# Changing a minibinder against a Zymoseptoria tautomerase-like protein

The target is the tautomerase cis-CaaD-like domain-containing protein from Zymoseptoria.

Target sequence: MPIWKISHSSTVFTDPSEKASLAREITDWYVNTAKLPDYYVNVTFYKLPVEDFYTAGTSNADKVLIEIIHIARHQDPNNKARSKGMMDTFDGILRPYTLDRGLKLEYNIIDAPAWLWRINGIDPPESFGEGEEEKAEISRKRLAELELGVGGK

Starting binder sequence: MTQDDVSAMFWALVKSGRLSDPKAVAELASAVIEVFTENYDSLSARDKNFLKALEENPEDAAELLSRFFV

Predicted structure:
Amino acid sequence: MPIWKISHSSTVFTDPSEKASLAREITDWYVNTAKLPDYYVNVTFYKLPVEDFYTAGTSNADKVLIEIIHIARHQDPNNKARSKGMMDTFDGILRPYTLDRGLKLEYNIIDAPAWLWRINGIDPPESFGEGEEEKAEISRKRLAELELGVGGK
Amino acid sequence: MTQDDVSAMFWALVKSGRLSDPKAVAELASAVIEVFTENYDSLSARDKNFLKALEENPEDAAELLSRFFV
Repeated sequence: MPIWKISHSSTVFTDPSEKASLAREITDWYVNTAKLPDYYVNVTFYKLPVEDFYTAGTSNADKVLIEIIHIARHQDPNNKARSKGMMDTFDGILRPYTLDRGLKLEYNIIDAPAWLWRINGIDPPESFGEGEEEKAEISRKRLAELELGVGGK
Repeated sequence: MTQDDVSAMFWALVKSGRLSDPKAVAELASAVIEVFTENYDSLSARDKNFLKALEENPEDAAELLSRFFV
């Protein structure tokens, strides 16, 4: 599950279509390249007044600060080429919305344990983990029930 | 050849749009199988599950490689 927490100065992303476009591009990348279900992908925007957002002790009018949490899949500290490929891709997705507009950008990825994870009350599968296919079917079925309102009783 | 080498090969295919090219994918899958087999005893259980899936399902190689390396 990728969770993107995008903190930004209130003077950045003033057109909501820019946020929708970025959220779509992030989601499409995880679906098409990472082969994750789209409902795993969460993108949230946190608009911060300039007086609430500081770097080096100075308020920010022109910064984007992103925390990314990965849960379903994990990086290997002994395989830096794999991680570099992903980081280069994220740079490419983010650059048109940030650095190319003269904004400051900082982001990191937090690798979180998959056994501390729930979606809609279901224990989701890890990639190449035990029972992956069966858990994926249960998770997809539960989401469909919630969308129809059947399992909400 | 190392795990770093095959990881770089994977991302080169992604960057060039060649994950849809069956020949390029088959070449990468073969290199991955060789590297993982040579280092089998050091693989985690999940890495061993990936190797088995890749060996048994050559028609799914592009998806399996994506699911592992991303």

All structures and binding outcomes here are computer predictions, not measurements.

Trial 1. V70A shortens the binder's last residue, a valine resting against the target's Trp29, Thr33 and Ala34. The bottom line on V70A is improved predicted binding, and it becomes the running best. Ala70 keeps all three neighbors, and its backbone forms a hydrogen bond to target Arg73. The smaller side chain probably lets the end of the chain settle more comfortably into a tight spot.

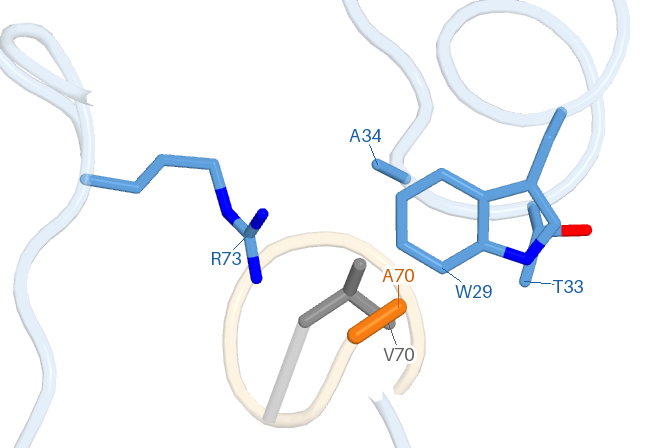
V70A beside target Trp29, Thr33, Ala34 and Arg73, with the old side chain in gray, the new one in orange and target residues in blue. Each close-up shows one of several predicted models, with close polar atoms joined by dashes; the discussion ignores those that don't recur across predictions.

Trial 2. S7D replaces a helix 1 serine that hydrogen-bonds to the target's Asn79 and touches Ala81 and Arg82. The model suggests that S7D leaves affinity far lower than the running best's. Asp7 keeps the hydrogen bond and adds a salt bridge to Arg82, but it loses Ala81, and binder Asp4 loses a hydrogen bond to the backbone of target Lys80. A close fit may matter more here than pairing charges.

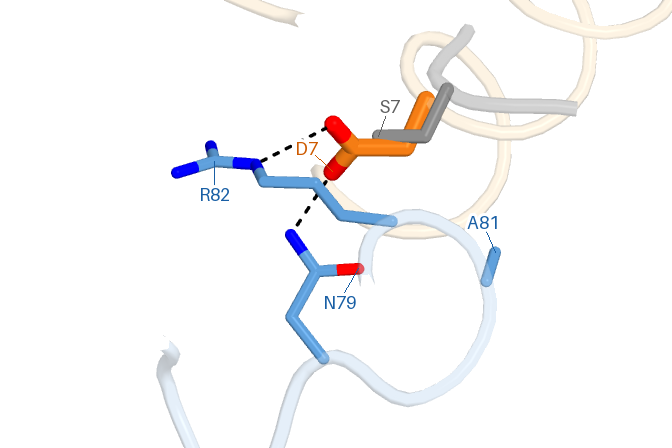
S7D with target Asn79, Ala81 and Arg82.

Trial 3. F69D puts a short acid in helix 4, where a phenylalanine lies against target Arg82. What F69D does to modelled binding is weaken it sharply, so Phe69 stays. The variant cannot be placed reliably on the target, which leaves no contacts to explain the loss.

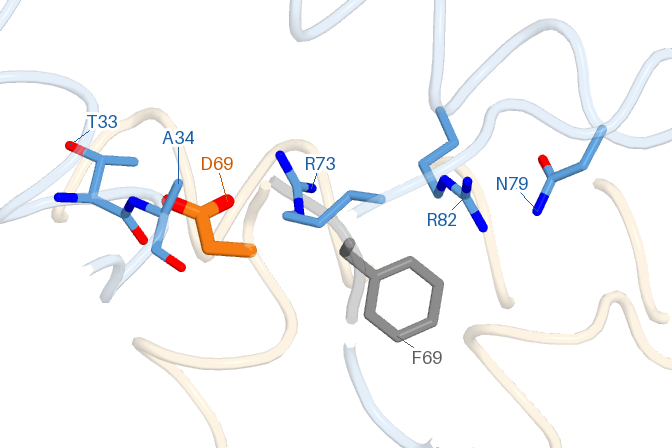
F69D laid onto the earlier design's pose, with target Thr33, Ala34, Arg73, Asn79 and Arg82.

Trial 4. F68Y and A70V come together. Binder Phe68 touches target Phe128, while Ala70 meets the target's Trp29, Thr33, Ala34 and Arg73. The net result is poorer predicted binding, and neither change is kept. Tyr68 still touches Phe128 and makes a backbone hydrogen bond to target Arg82, while Val70 loses Thr33 and the bond to Arg73. Undoing the first trial could account for the decline, but the tyrosine's share is unknown.

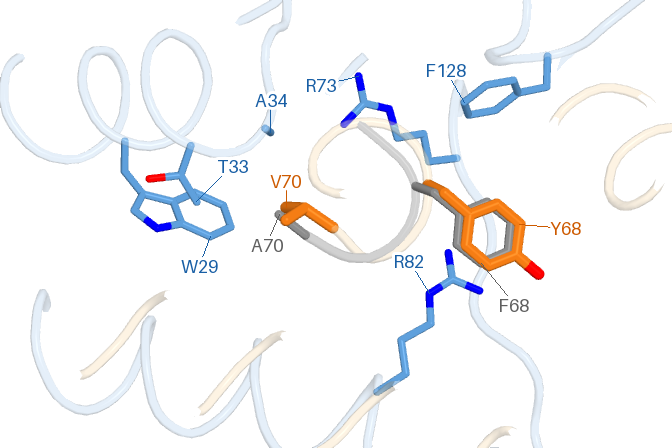
F68Y and A70V with target Trp29, Thr33, Ala34, Arg73, Arg82 and Phe128.

Trial 5. A53K changes a helix 3 alanine with no lasting target contact, and E63T changes a helix 4 glutamate that touches target Lys35. The model puts affinity higher than before, and both changes join the running best. Lys53 reaches the target's Phe128 and forms a salt bridge with Glu133, while Thr63 stays against Lys35. Lysine plausibly suits this spot, offering a hydrocarbon stem to the ring and a positive tip to the acid, though neither change is tested alone.

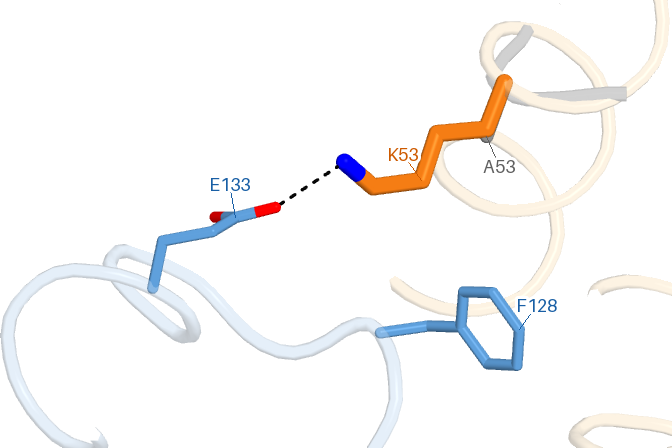
A53K with target Phe128 and Glu133.

Trial 6. V6L enlarges a helix 1 valine that makes no consistent contact with the target, and T63S trims the threonine beside target Lys35. Together they are predicted to weaken binding, so both are dropped. Leu6 finds no steady partner, Ser63 only grazes Lys35, and binder Phe69 loses contact with target Arg82. The cost could come from the missing methyl group, from leucine shifting the binder's helices, or from both.

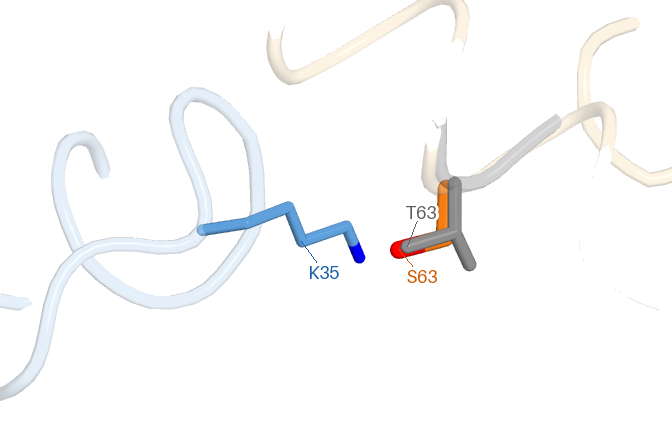
T63S with target Lys35.

Trial 7. F68V removes a helix 4 aromatic ring that sits against target Phe128. The verdict on F68V is poorer computed binding, and Phe68 stays. Val68 still reaches Phe128, but it probably covers less of the ring, and valine is also generally less comfortable in a helix.

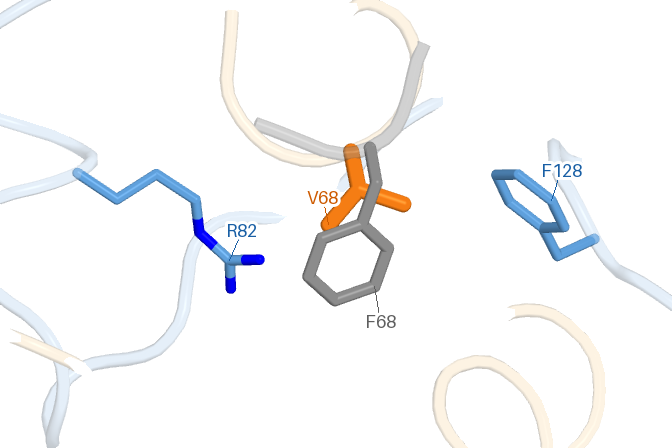
F68V with target Arg82 and Phe128.

Trial 8. D4H replaces a helix 1 aspartate that touches the target's Asn79 and Ala81 and hydrogen-bonds to the Lys80 backbone. The model suggests that D4H leaves affinity about where it was, so the running best stands. His4 retains only Ala81, and binder Thr63 loses touch with target Lys35. The aspartate's hydrogen bond appears dispensable.

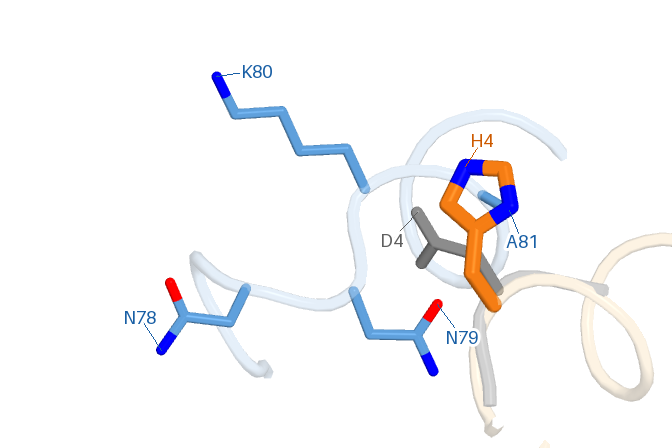
D4H with target Asn78, Asn79, Lys80 and Ala81.

Trial 9. F69E swaps the phenylalanine lying against target Arg82 for glutamate. What F69E does to predicted binding is leave it roughly as is, and it is not adopted. Glu69 makes a backbone hydrogen bond to Arg82, while binder Lys53 loses its salt bridge to target Glu133. Negative charge alone therefore cannot explain the aspartate result in trial 3. Glutamate's extra length and greater liking for helices may make the difference.

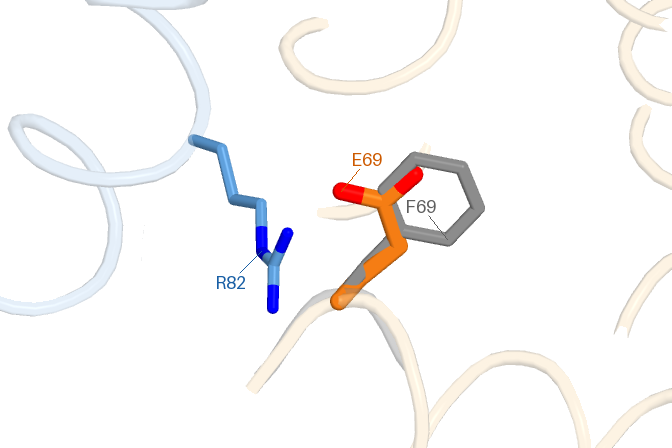
F69E with target Arg82.

Trial 10. R67Q neutralizes a helix 4 arginine that touches the target's Lys35 and Phe128 and forms a salt bridge with Glu132. The bottom line is essentially unaffected binding in the model, so Arg67 remains. Gln67 keeps both packing partners and hydrogen-bonds to the Lys35 backbone, while its own backbone bonds to target Arg73. Binder Lys53 picks up Glu132, which may help offset the lost charge pair.

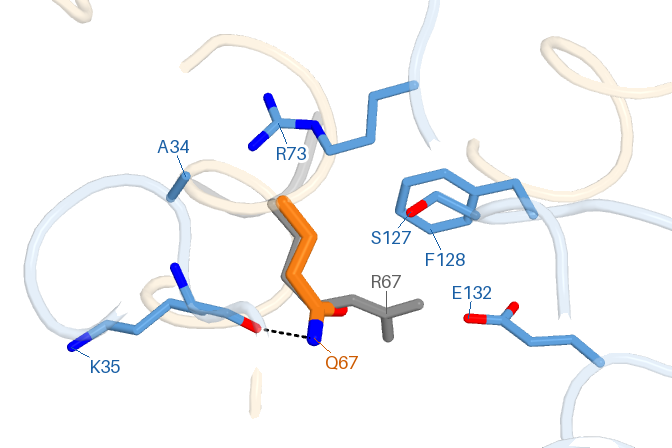
R67Q with target Ala34, Lys35, Arg73, Ser127, Phe128 and Glu132.

Trial 11. S7Y replaces the serine next to the target's Asn79, Ala81 and Arg82, and R46N shortens a helix 3 arginine that lies against the target's His74, Glu126 and Phe128. Predicted affinity comes out lower than before, and the pair is set aside. Tyr7 hydrogen-bonds to Arg82 but loses Asn79 and Ala81, while Asn46 hydrogen-bonds to Glu126 and keeps Phe128. Binder Asp4 and Trp11 both lose bonds to the target's backbone. That hints that tyrosine displaces helix 1, although R46N may also contribute.

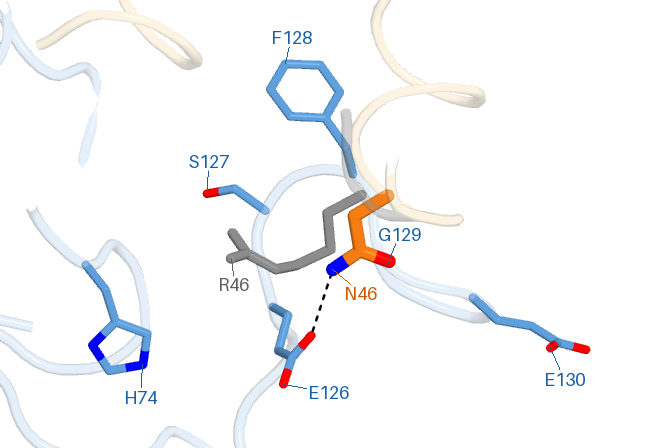
R46N with target His74, Glu126, Ser127, Phe128, Gly129 and Glu130.

Trial 12. A70V, this time alone, enlarges the alanine that rests on the target's Trp29, Thr33 and Ala34 and bonds through its backbone to Arg73. Its computed effect is to weaken binding greatly, so Ala70 stays. Val70 keeps every one of those contacts, including the hydrogen bond, so the contacts do not explain the drop. One possibility is that the branched side chain fits only with strain.

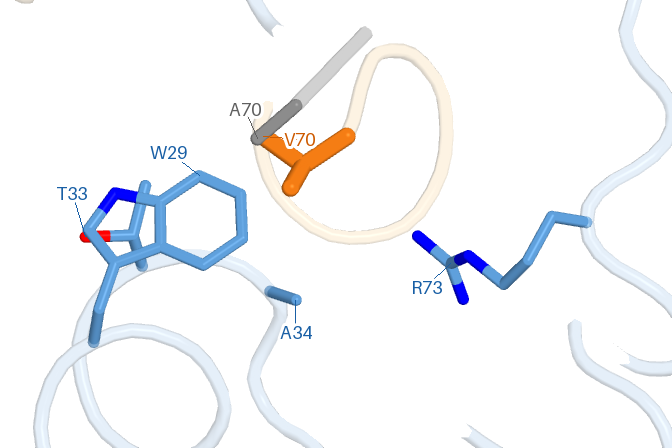
A70V with target Trp29, Thr33, Ala34 and Arg73.

Trial 13. F69Y adds a hydroxyl to the ring touching target Arg82, and A70E puts an acid in place of the alanine beside the target's Trp29, Thr33 and Ala34. The upshot is much poorer predicted binding, and neither is kept. Tyr69 still touches Arg82, but Glu70 loses Ala34, and binder Ser66 comes away from target Lys35. Crowding at position 70 would fit the valine results, though this pair cannot settle which change is responsible.

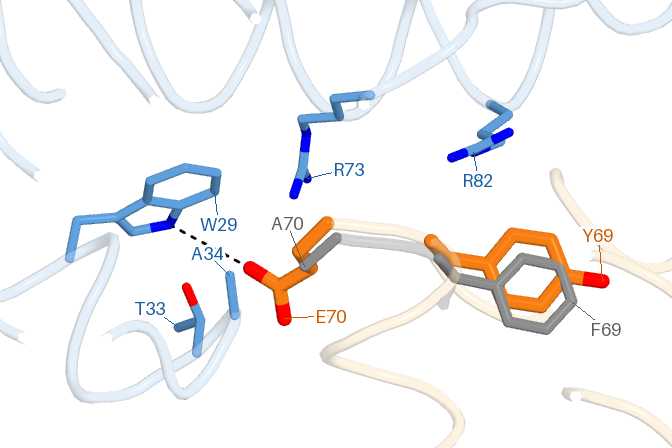
F69Y and A70E with target Trp29, Thr33, Ala34, Arg73 and Arg82.

Trial 14. A70Q places a long, neutral side chain where alanine meets the target's Trp29, Thr33 and Ala34. The model suggests that A70Q leaves affinity far lower than before, and the running best is unchanged. Gln70 loses Ala34, and binder Ser66 trades its contact with target Lys35 for a hydrogen bond to the Thr33 backbone. Since glutamine carries no charge, size is the likelier problem.

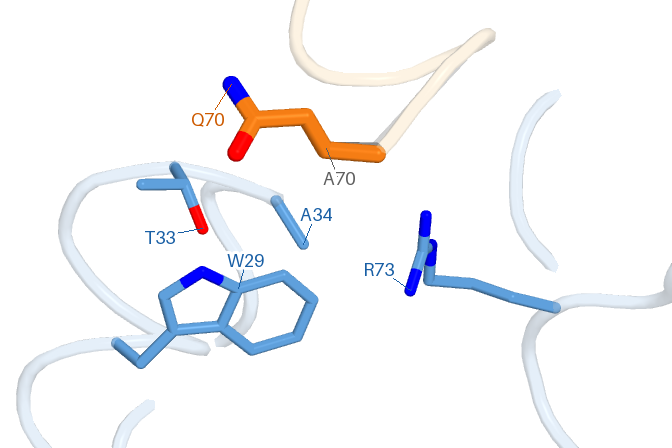
A70Q with target Trp29, Thr33, Ala34 and Arg73.

Trial 15. S7R brings arginine to the position where serine bonds to the target's Asn79 and touches Ala81 and Arg82. What S7R does to expected binding is weaken it severely, so Ser7 stays. Arg7 loses Asn79 and Ala81 and sets its positive charge next to that of Arg82. Binder Asp4 gains new partners, but both it and Trp11 lose their bonds to the target's backbone. Repulsion may contribute, yet aspartate also fares badly here, which points to a need for a small residue.

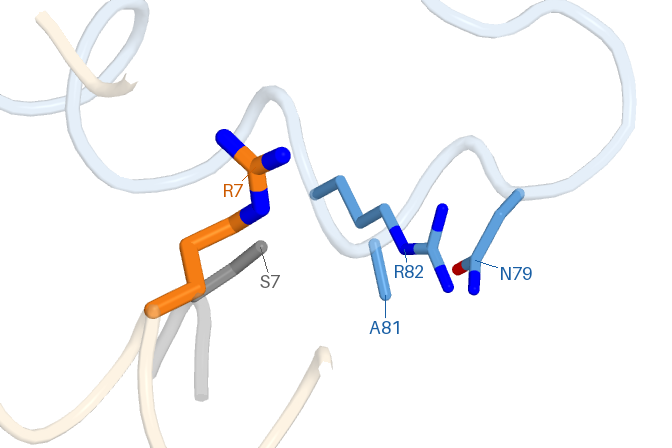
S7R with target Asn79, Ala81 and Arg82.

Trial 16. V14Y puts an aromatic side chain on helix 1, replacing a valine with no lasting target contact. The bottom line on V14Y is improved modelled binding, and it enters the running best. Tyr14 hydrogen-bonds to the target's Trp29 and lies against Thr33 and Thr89, although binder Arg46 loses target His74. Tyrosine seems to span a gap that valine cannot, supplying both a packing surface and a polar tip.

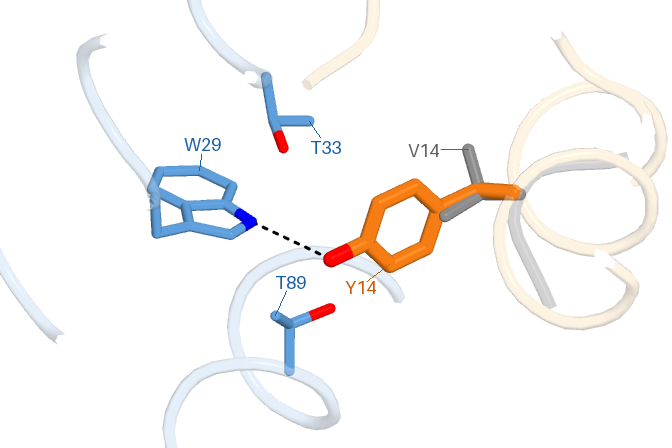
V14Y with target Trp29, Thr33 and Thr89.

Trial 17. A70D changes the terminal alanine, which now touches the target's Trp29 and Thr33 and bonds through its backbone to Arg73. The model places affinity far below the running best's, and the change is discarded. Asp70 gains a salt bridge to Arg73 but loses Thr33, and neither it nor binder Arg67 keeps a backbone bond to Arg73. The charge pair apparently cannot make up for a disturbed fit.

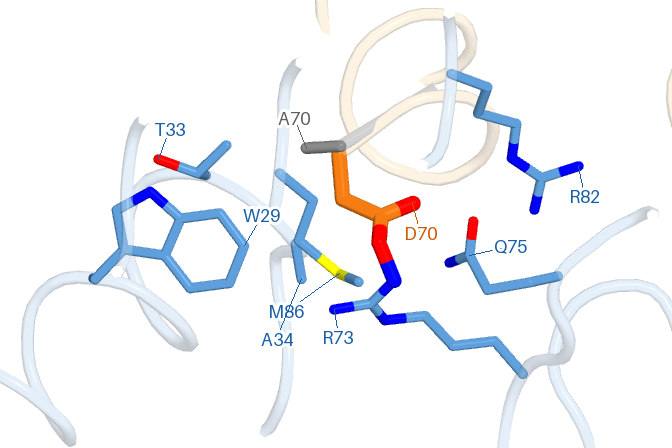
A70D with target Trp29, Thr33, Ala34, Arg73, Gln75, Arg82 and Met86.

Trial 18. D4S shrinks the helix 1 aspartate, whose only steady partner is now target Ala81. The change leaves predicted binding much as it is, so Asp4 remains. Ser4 merely brushes the target's Asn79 and Ala81. Together with the histidine result, this suggests that the position contributes little.

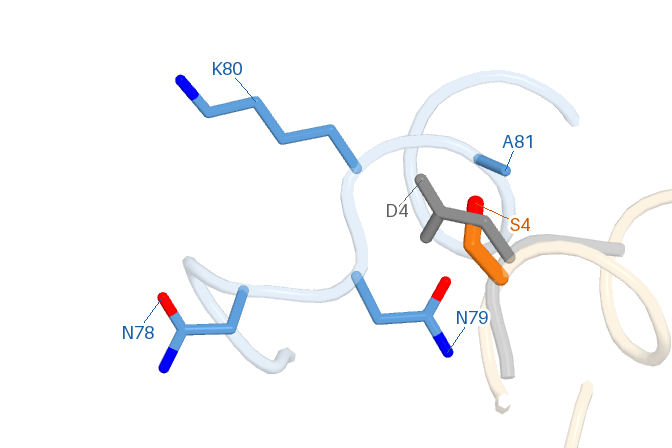
D4S with target Asn78, Asn79, Lys80 and Ala81.

Trial 19. L64A cuts back a helix 4 leucine that touches target Phe128. On balance, computed binding is about the same, and the change is not carried forward. Ala64 hardly reaches Phe128, but several other binder residues surround that ring and may make the leucine redundant.

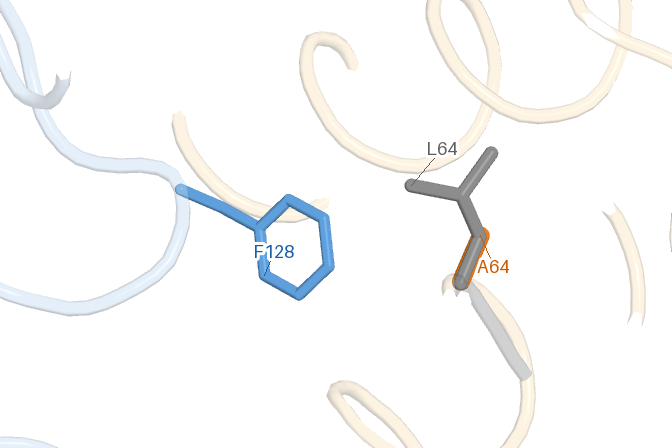
L64A with target Phe128.

The best design overall comes from trial 16. It carries V14Y, A53K, E63T and V70A, has a confidently modelled interface, and is predicted to bind far better than the start.

Final binder sequence: MTQDDVSAMFWALYKSGRLSDPKAVAELASAVIEVFTENYDSLSARDKNFLKKLEENPEDAATLLSRFFA

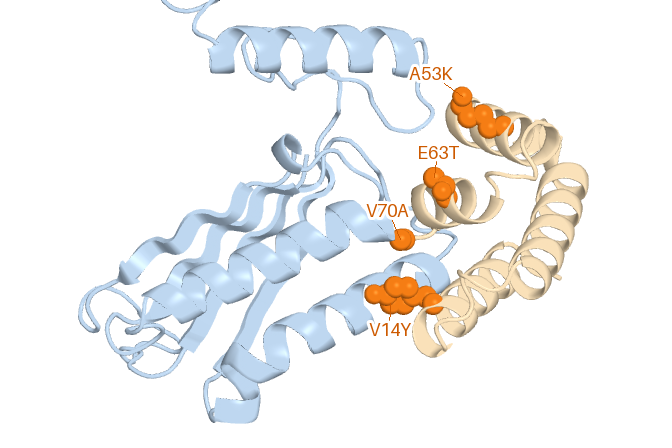
The final complex, with the target in pale blue, the binder in pale orange and the side chains that differ from the start as orange spheres.

For this target, the predictions most clearly favor small side chains at two binder positions and a large one at a third. Position 70 does best with alanine, tucked against the target's Trp29 and Thr33 with its backbone bonded to Arg73. Position 7 does best with serine, bonded to target Asn79. Position 14 benefits from a tyrosine that reaches the target's Trp29, Thr33 and Thr89. Nearby, binder Trp11 lies over the target's Gly85 and Met86, and binder Lys15 pairs with target Asp88, though neither is varied.

Target Phe128 is the other focus of the modelled interface, surrounded by binder Arg46, Phe50, Lys53, Leu64, Arg67 and Phe68. The predictions prefer phenylalanine to valine at 68, and favor Lys53, near target Glu133, in combination with Thr63, against target Lys35. Positions 4, 64 and 67 tolerate the changes tried, and position 69 accepts glutamate in place of phenylalanine.

The predictions argue against aspartate at 69 and against larger residues at 7 or 70, even ones that add a salt bridge. At those two positions, they favor a close fit over a matching charge.